Biochemist: A phenylalanine in a surface loop stands out at this site on the target, a non-heme iron oxygenase ferredoxin subunit from Phyllobacteriaceae. The binder is an antibody Fv.

Target: MTITRVGDLMNRERNHFGNAMTTKWIVLCNENELGDGEMRAFEIRGALVALYRVDSKFFATSNVCSHAFGLLTDGWLDGQLVECPLHGAQFDIVDGSVRCGPATQALATYATRIAGGKVEVDLPA

Starting design: VH: EVQLVESGGGLVQPGGSLRLSCAASGFTSSLYQDHWVRQAPGKGLEWVASIGTINGITSYADSVKGRFTISADTSKNTAYLQMNSLRAEDTAVYYCARIELHLSDSGLFPLYFDYWGQGTLVTVSS VL: DIQMTQSPSSLSASVGDRVTITCRASQSISNDLAWYQQKPGKAPKLLIYSSSKLASGVPSRFSGSRSGTDFTLTISSLQPEDFATYYCQQDFSDYTFGQGTKVEIK

What surrounds that ring?

Structural biologist: Numbering each chain sequentially, the target's Phe69 meets VH Gln33, Leu101, Leu108 and Pro110. VH also covers the target's Leu48, Val64 and Leu71, while VL reaches His67, His87 and Pro102. Every structure and outcome here is a computed prediction, with no laboratory measurement behind it.

Biochemist: Take VH Asn55Asp, in CDR-H2. The asparagine grazes the target's Ser62, Val64, Cys65 and Ser66.

Structural biologist: It is disfavored by the calculation, so the starting design remains the running best. No reliable bound arrangement emerges. The swap keeps the shape but adds a negative charge, which may be costly to shield from water.

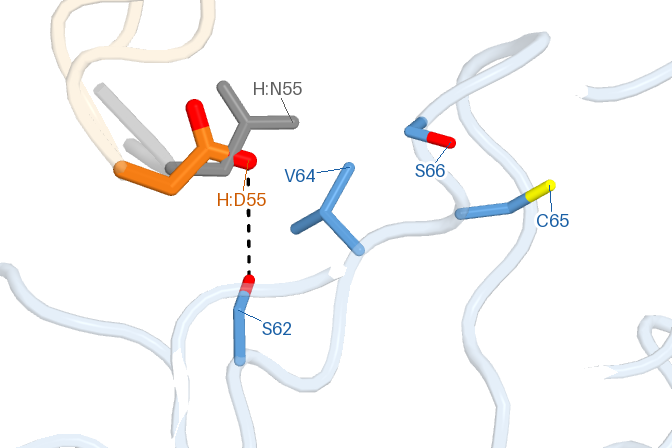
VH Asn55Asp beside target Ser62, Val64, Cys65 and Ser66, with the old side chain gray, the new one orange and target residues blue. Throughout, dashed lines are the polar contacts of just the one model drawn; the text counts only contacts that most of the models share.

Biochemist: What about VL Phe92Tyr? This CDR-L3 ring rests against the target's His67, His87 and Pro102, and its backbone hydrogen-bonds to His67.

Structural biologist: The prediction is essentially unchanged, and the swap is not kept. Tyrosine makes the same contacts, so its hydroxyl seems to be tolerated without adding anything.

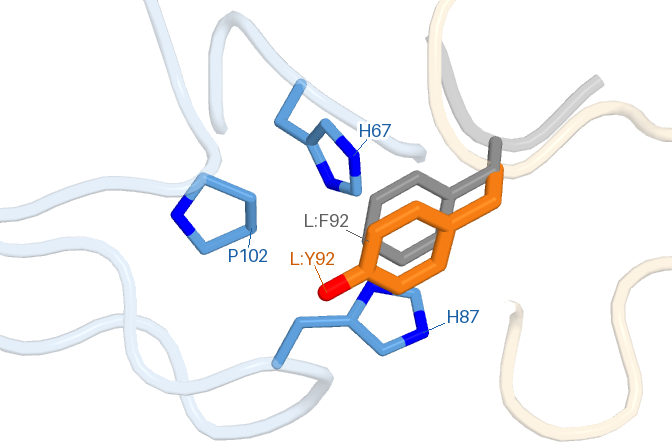
VL Phe92Tyr with target His67, His87 and Pro102.

Biochemist: And VH Leu103Val, where the CDR-H3 leucine lies against the target's Ile3 and Leu48?

Structural biologist: That candidate comes out behind in the prediction, with no dependable placement on the target. Valine is still hydrophobic but shorter, and may not reach those two side chains.

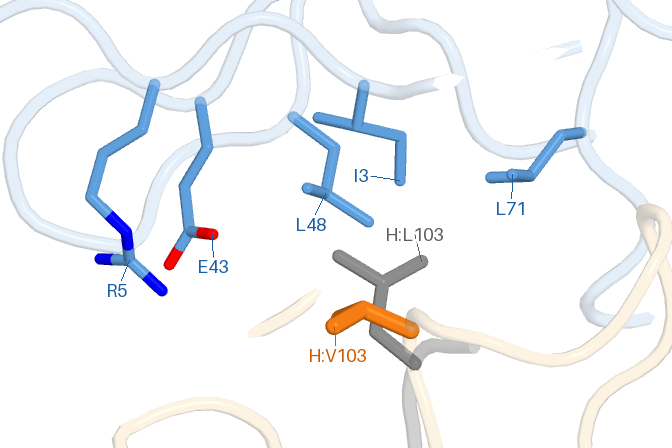
VH Leu103Val among target Ile3, Arg5, Glu43, Leu48 and Leu71.

Biochemist: VH Gly52Leu changes a CDR-H2 glycine that has no consistent contact with the target. How does it fare?

Structural biologist: It is computed to be favorable and becomes the running best. The leucine settles against the target's Phe69, although VH Leu108 loses touch with Leu48. It probably fills vacant space beside the ring and buries more nonpolar surface.

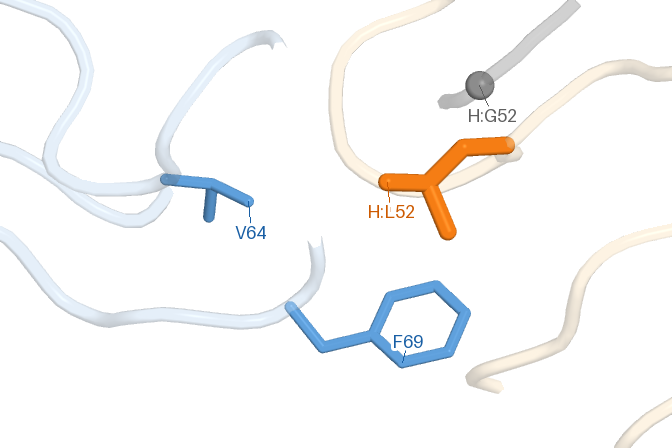
VH Gly52Leu near target Val64 and Phe69.

Biochemist: Now VH Asn55Ser + Leu108Phe. The asparagine brushes the target's Ser62, Val64 and Cys65, and the CDR-H3 leucine nestles against Val64, Phe69 and Leu71.

Structural biologist: The pair is strongly disfavored by the calculation. The complex is too uncertain to read contacts from, and this candidate alone cannot tell us which swap is responsible.

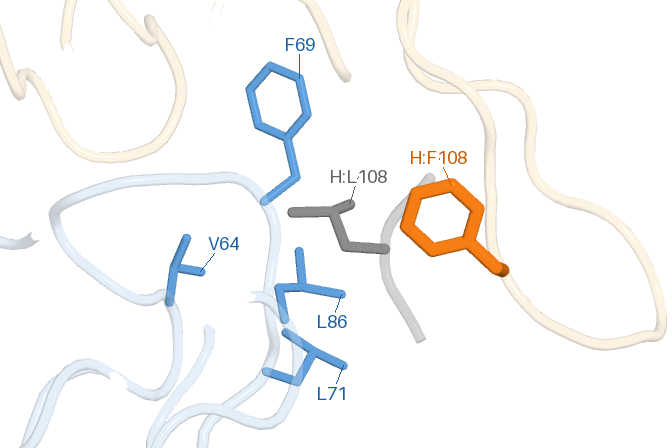
VH Leu108Phe, laid onto the earlier design's pose, with target Val64, Phe69, Leu71 and Leu86.

Biochemist: VH Leu101, also in CDR-H3, touches the target's Phe69. What happens with Leu101Tyr?

Structural biologist: It comes out far behind in the prediction, and no trustworthy binding geometry is found. Aromatic rings can stack, but this spot may lack room for a larger, rigid side chain with a polar tip.

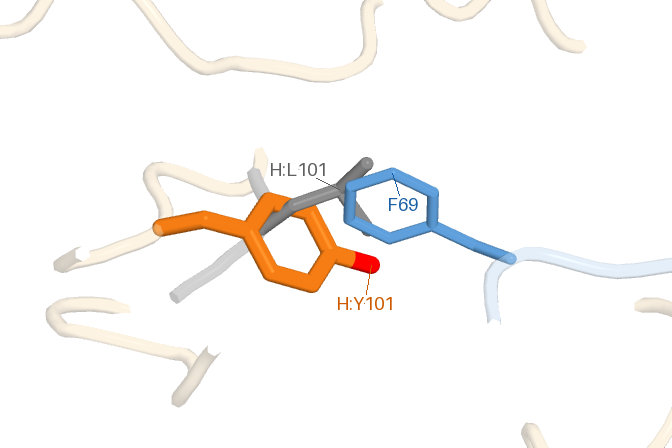
VH Leu101Tyr beside target Phe69.

Biochemist: Consider VL Phe92Ser, at the residue that contacts the target's His67, His87 and Pro102 and bonds to His67 through its backbone.

Structural biologist: The calculation disfavors it. Serine only skims the two histidines, and both the Pro102 contact and the hydrogen bond disappear. Since tyrosine is tolerated, a broad ring is probably what fits here, perhaps also holding the backbone in position.

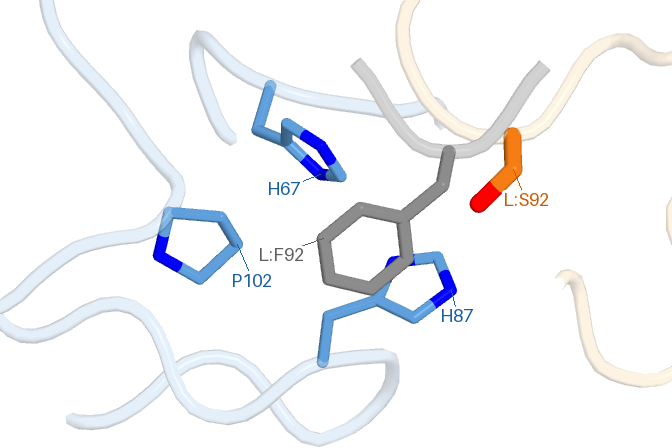
VL Phe92Ser with target His67, His87 and Pro102.

Biochemist: What does VH Leu108Phe do alone, replacing the leucine against the target's Val64, Phe69 and Leu71?

Structural biologist: It is computed to be highly unfavorable, again without a credible docked structure. This swap is therefore enough to explain the earlier pair's result, leaving Asn55Ser unjudged. The hollow likely fits a branched leucine too closely to accept a flat ring.

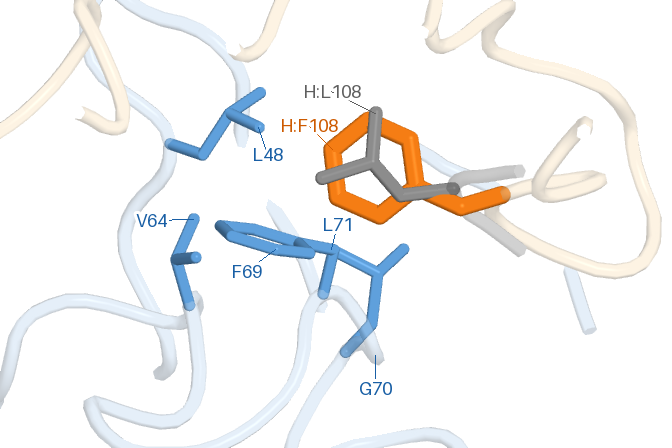
VH Leu108Phe among target Leu48, Val64, Phe69, Gly70 and Leu71.

Biochemist: Then there is VH Ile54Val + VL Phe92Tyr. In the running best, the CDR-H2 isoleucine meets the target's Gly46 and Leu48, and the phenylalanine has its usual contacts with His67, His87 and Pro102.

Structural biologist: This candidate comes out ahead in the prediction, and both swaps carry forward. Valine keeps Leu48, while tyrosine keeps the backbone bond to His67 and leans on His87. VH Asn55 now lies against the target's Val64 and hydrogen-bonds to its backbone. The smaller valine may let CDR-H2 sit closer. Tyrosine made no difference earlier, but valine is never tested alone, so the credit stays with the pair.

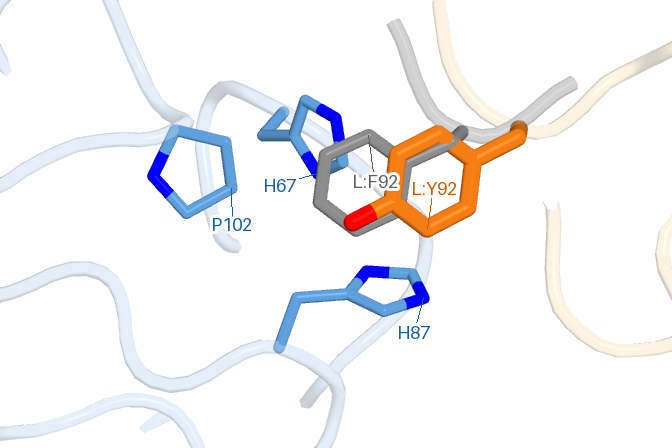
VL Phe92Tyr with target His67, His87 and Pro102.

Biochemist: How about VH Leu31Tyr in CDR-H1? The leucine makes only glancing contact with the target's Gly46 and Leu48.

Structural biologist: The swap is favored by the calculation and joins the running best. Tyrosine hydrogen-bonds to the target's Glu43 and rests on Leu48, and VH Val54 picks up Val64. The longer side chain seems suited to this mixed surface, offering a ring to the leucine and a hydroxyl to the carboxylate.

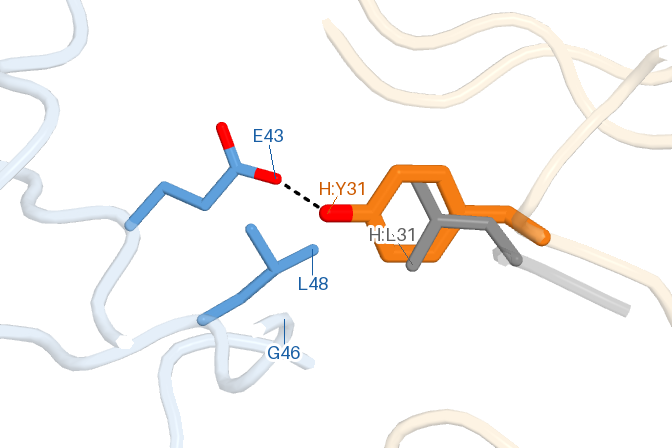
VH Leu31Tyr with target Glu43, Gly46 and Leu48.

Biochemist: Take VH Asp105Ile + Leu108Asn, both in CDR-H3. The aspartate shares a main-chain hydrogen bond with the target's Met1, and the leucine sits against Val64, Phe69 and Leu71.

Structural biologist: Together they fall far behind in the prediction, with no well-defined bound position. A polar amide would plausibly be a poor match for that greasy hollow, and isoleucine could reshape the loop. The two effects cannot be separated here.

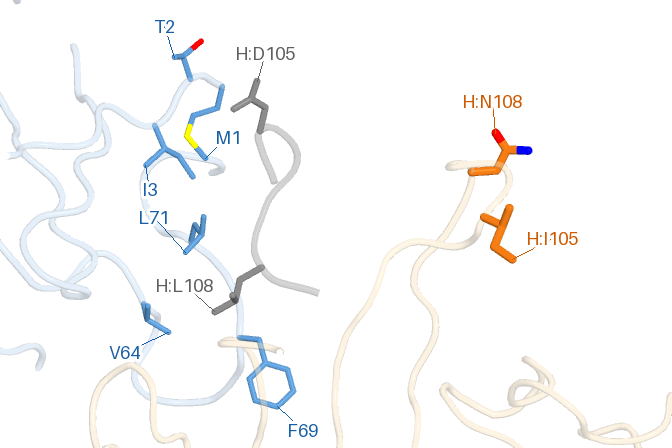
VH Asp105Ile + Leu108Asn, laid onto the earlier design's pose, with target Met1, Thr2, Ile3, Val64, Phe69 and Leu71.

Biochemist: In the same loop, VH Gly107 lightly touches the target's Leu71 and Asp74. What of Gly107Arg?

Structural biologist: It is heavily disfavored by the calculation. Arginine only grazes Asp74, forming no salt bridge. Meanwhile VH Asp105 loses its bond to Met1, and VH Leu108 loses Val64. The loop probably depends on glycine's small size or backbone freedom to position its neighbors.

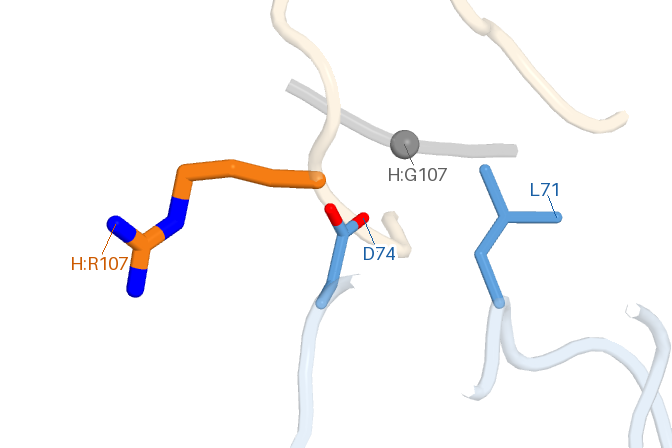
VH Gly107Arg near target Leu71 and Asp74.

Biochemist: And VH Asn55Asp + Ile99Ala? The asparagine now lies against the target's Val64, while the isoleucine, at the base of CDR-H3, has no lasting target contact.

Structural biologist: The combination is computed to be very unfavorable. Aspartate hydrogen-bonds to the target's Ser62, and alanine stays out of contact. However, VH Val54 loses Val64, VH Ile57 loses Gln105, and VL Asp32 loses its hydrogen bond to His87. Such scattered losses suggest the Fv has shifted, though either swap could contribute.

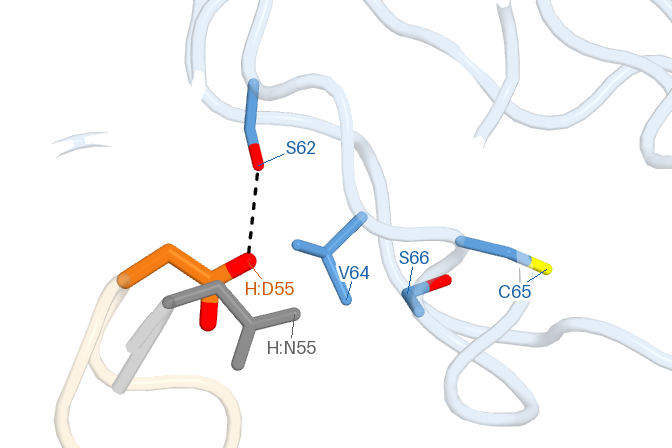
VH Asn55Asp with target Ser62, Val64, Cys65 and Ser66.

Biochemist: What about VH Gly107Arg + VL Lys53Ser? The glycine skims the target's Leu71 and Asp74, and the CDR-L2 lysine makes no regular contact.

Structural biologist: This candidate comes out well behind in the prediction, by a large margin. Arginine brushes Leu71, and serine does not engage the target. The Met1 bond goes again, and this time VH Leu108 loses Phe69. Arginine alone already does about as badly, so we learn little about the serine.

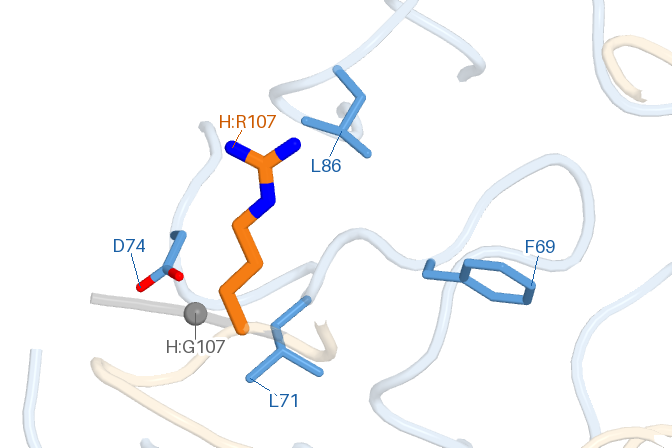
VH Gly107Arg among target Phe69, Leu71, Asp74 and Leu86.

Biochemist: How does VH Asn55Asp fare by itself in the running best, where asparagine contacts the target's Val64?

Structural biologist: It is computed to be unfavorable, though less so than with Ile99Ala, hinting that the isoleucine supports the loop. Aspartate again bonds to Ser62, while the Fv loses the Val54 contact with Val64, the Ile57 contact with Gln105 and the Asp105 bond to Met1. The new hydrogen bond apparently does not repay the cost of a charge here.

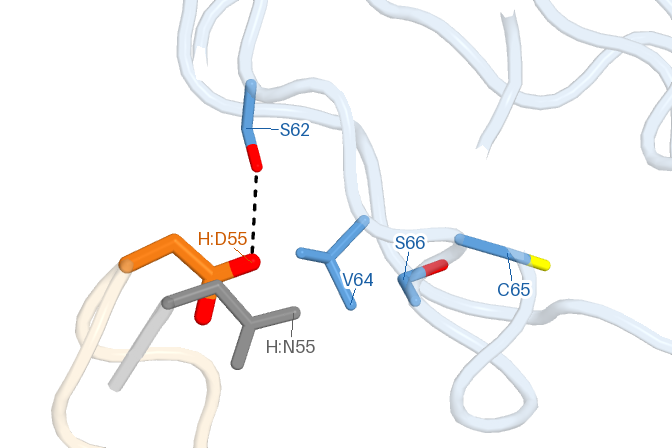
VH Asn55Asp beside target Ser62, Val64, Cys65 and Ser66.

Biochemist: And VH Ile57Val, where the CDR-H2 isoleucine lies along the target's Ser66 and Gln105?

Structural biologist: The calculation finds it about level, so the running best stays as it is. Valine keeps Ser66 and gives up Gln105, suggesting that this side-chain contact contributes little.

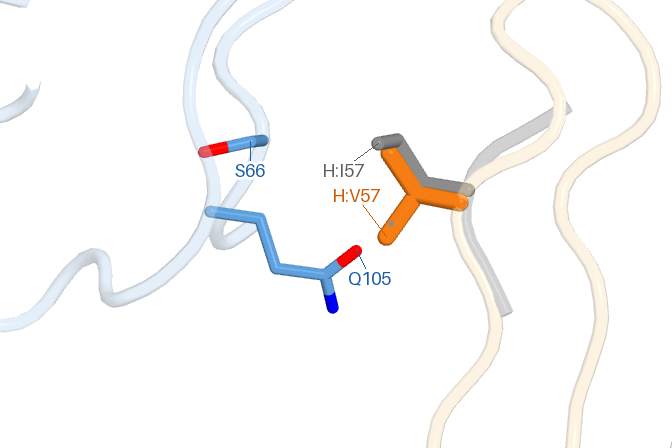
VH Ile57Val with target Ser66 and Gln105.

Biochemist: Which design is best overall?

Structural biologist: The one carrying VH Leu31Tyr + Gly52Leu + Ile54Val + VL Phe92Tyr. It comes out far ahead of the start in the prediction, although its modelled interface is only moderately certain.

Final design: VH: EVQLVESGGGLVQPGGSLRLSCAASGFTSSYYQDHWVRQAPGKGLEWVASILTVNGITSYADSVKGRFTISADTSKNTAYLQMNSLRAEDTAVYYCARIELHLSDSGLFPLYFDYWGQGTLVTVSS VL: DIQMTQSPSSLSASVGDRVTITCRASQSISNDLAWYQQKPGKAPKLLIYSSSKLASGVPSRFSGSRSGTDFTLTISSLQPEDFATYYCQQDYSDYTFGQGTKVEIK

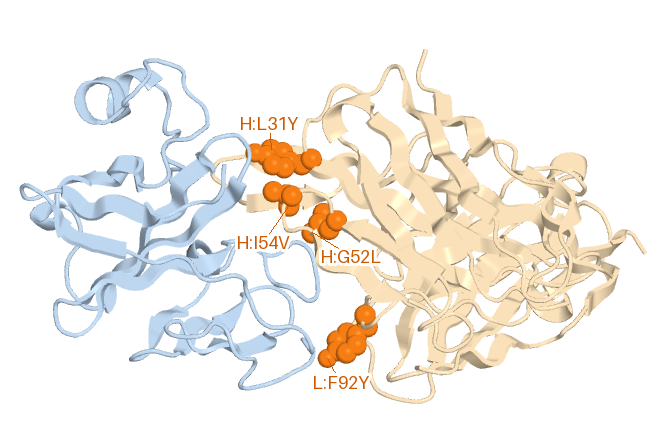
The whole final complex, with the target pale blue, the binder pale orange and side chains that differ from the start as orange spheres.

Biochemist: So what does this target want from a binder?

Structural biologist: The predictions favor close-fitting aliphatic side chains around its hydrophobic patch. VH Leu52, Leu101 and Leu108 gather at Phe69 alongside Gln33, with Leu108 also covering Val64 and Leu71. VH Leu103 reaches Ile3 and Leu48, and VH Val54 spans Leu48 and Val64.

Rings are favored toward the edges: tyrosine at VH 31 for Glu43 and Leu48, and tyrosine or phenylalanine at VL 92 for His87 and Pro102. The model also holds hydrogen bonds from VL Asp32 to His87, and from the backbones of VH Thr58, VH Asp105 and VL Tyr92 to Gln105, Met1 and His67, respectively. VH 57 accepts isoleucine or valine.

The calculations favor keeping neutral asparagine at VH 55 and glycine at VH 107. They weigh against aspartate and arginine at those respective positions, aromatic rings at VH 101 or 108, and shrinking VH 103 or VL 92.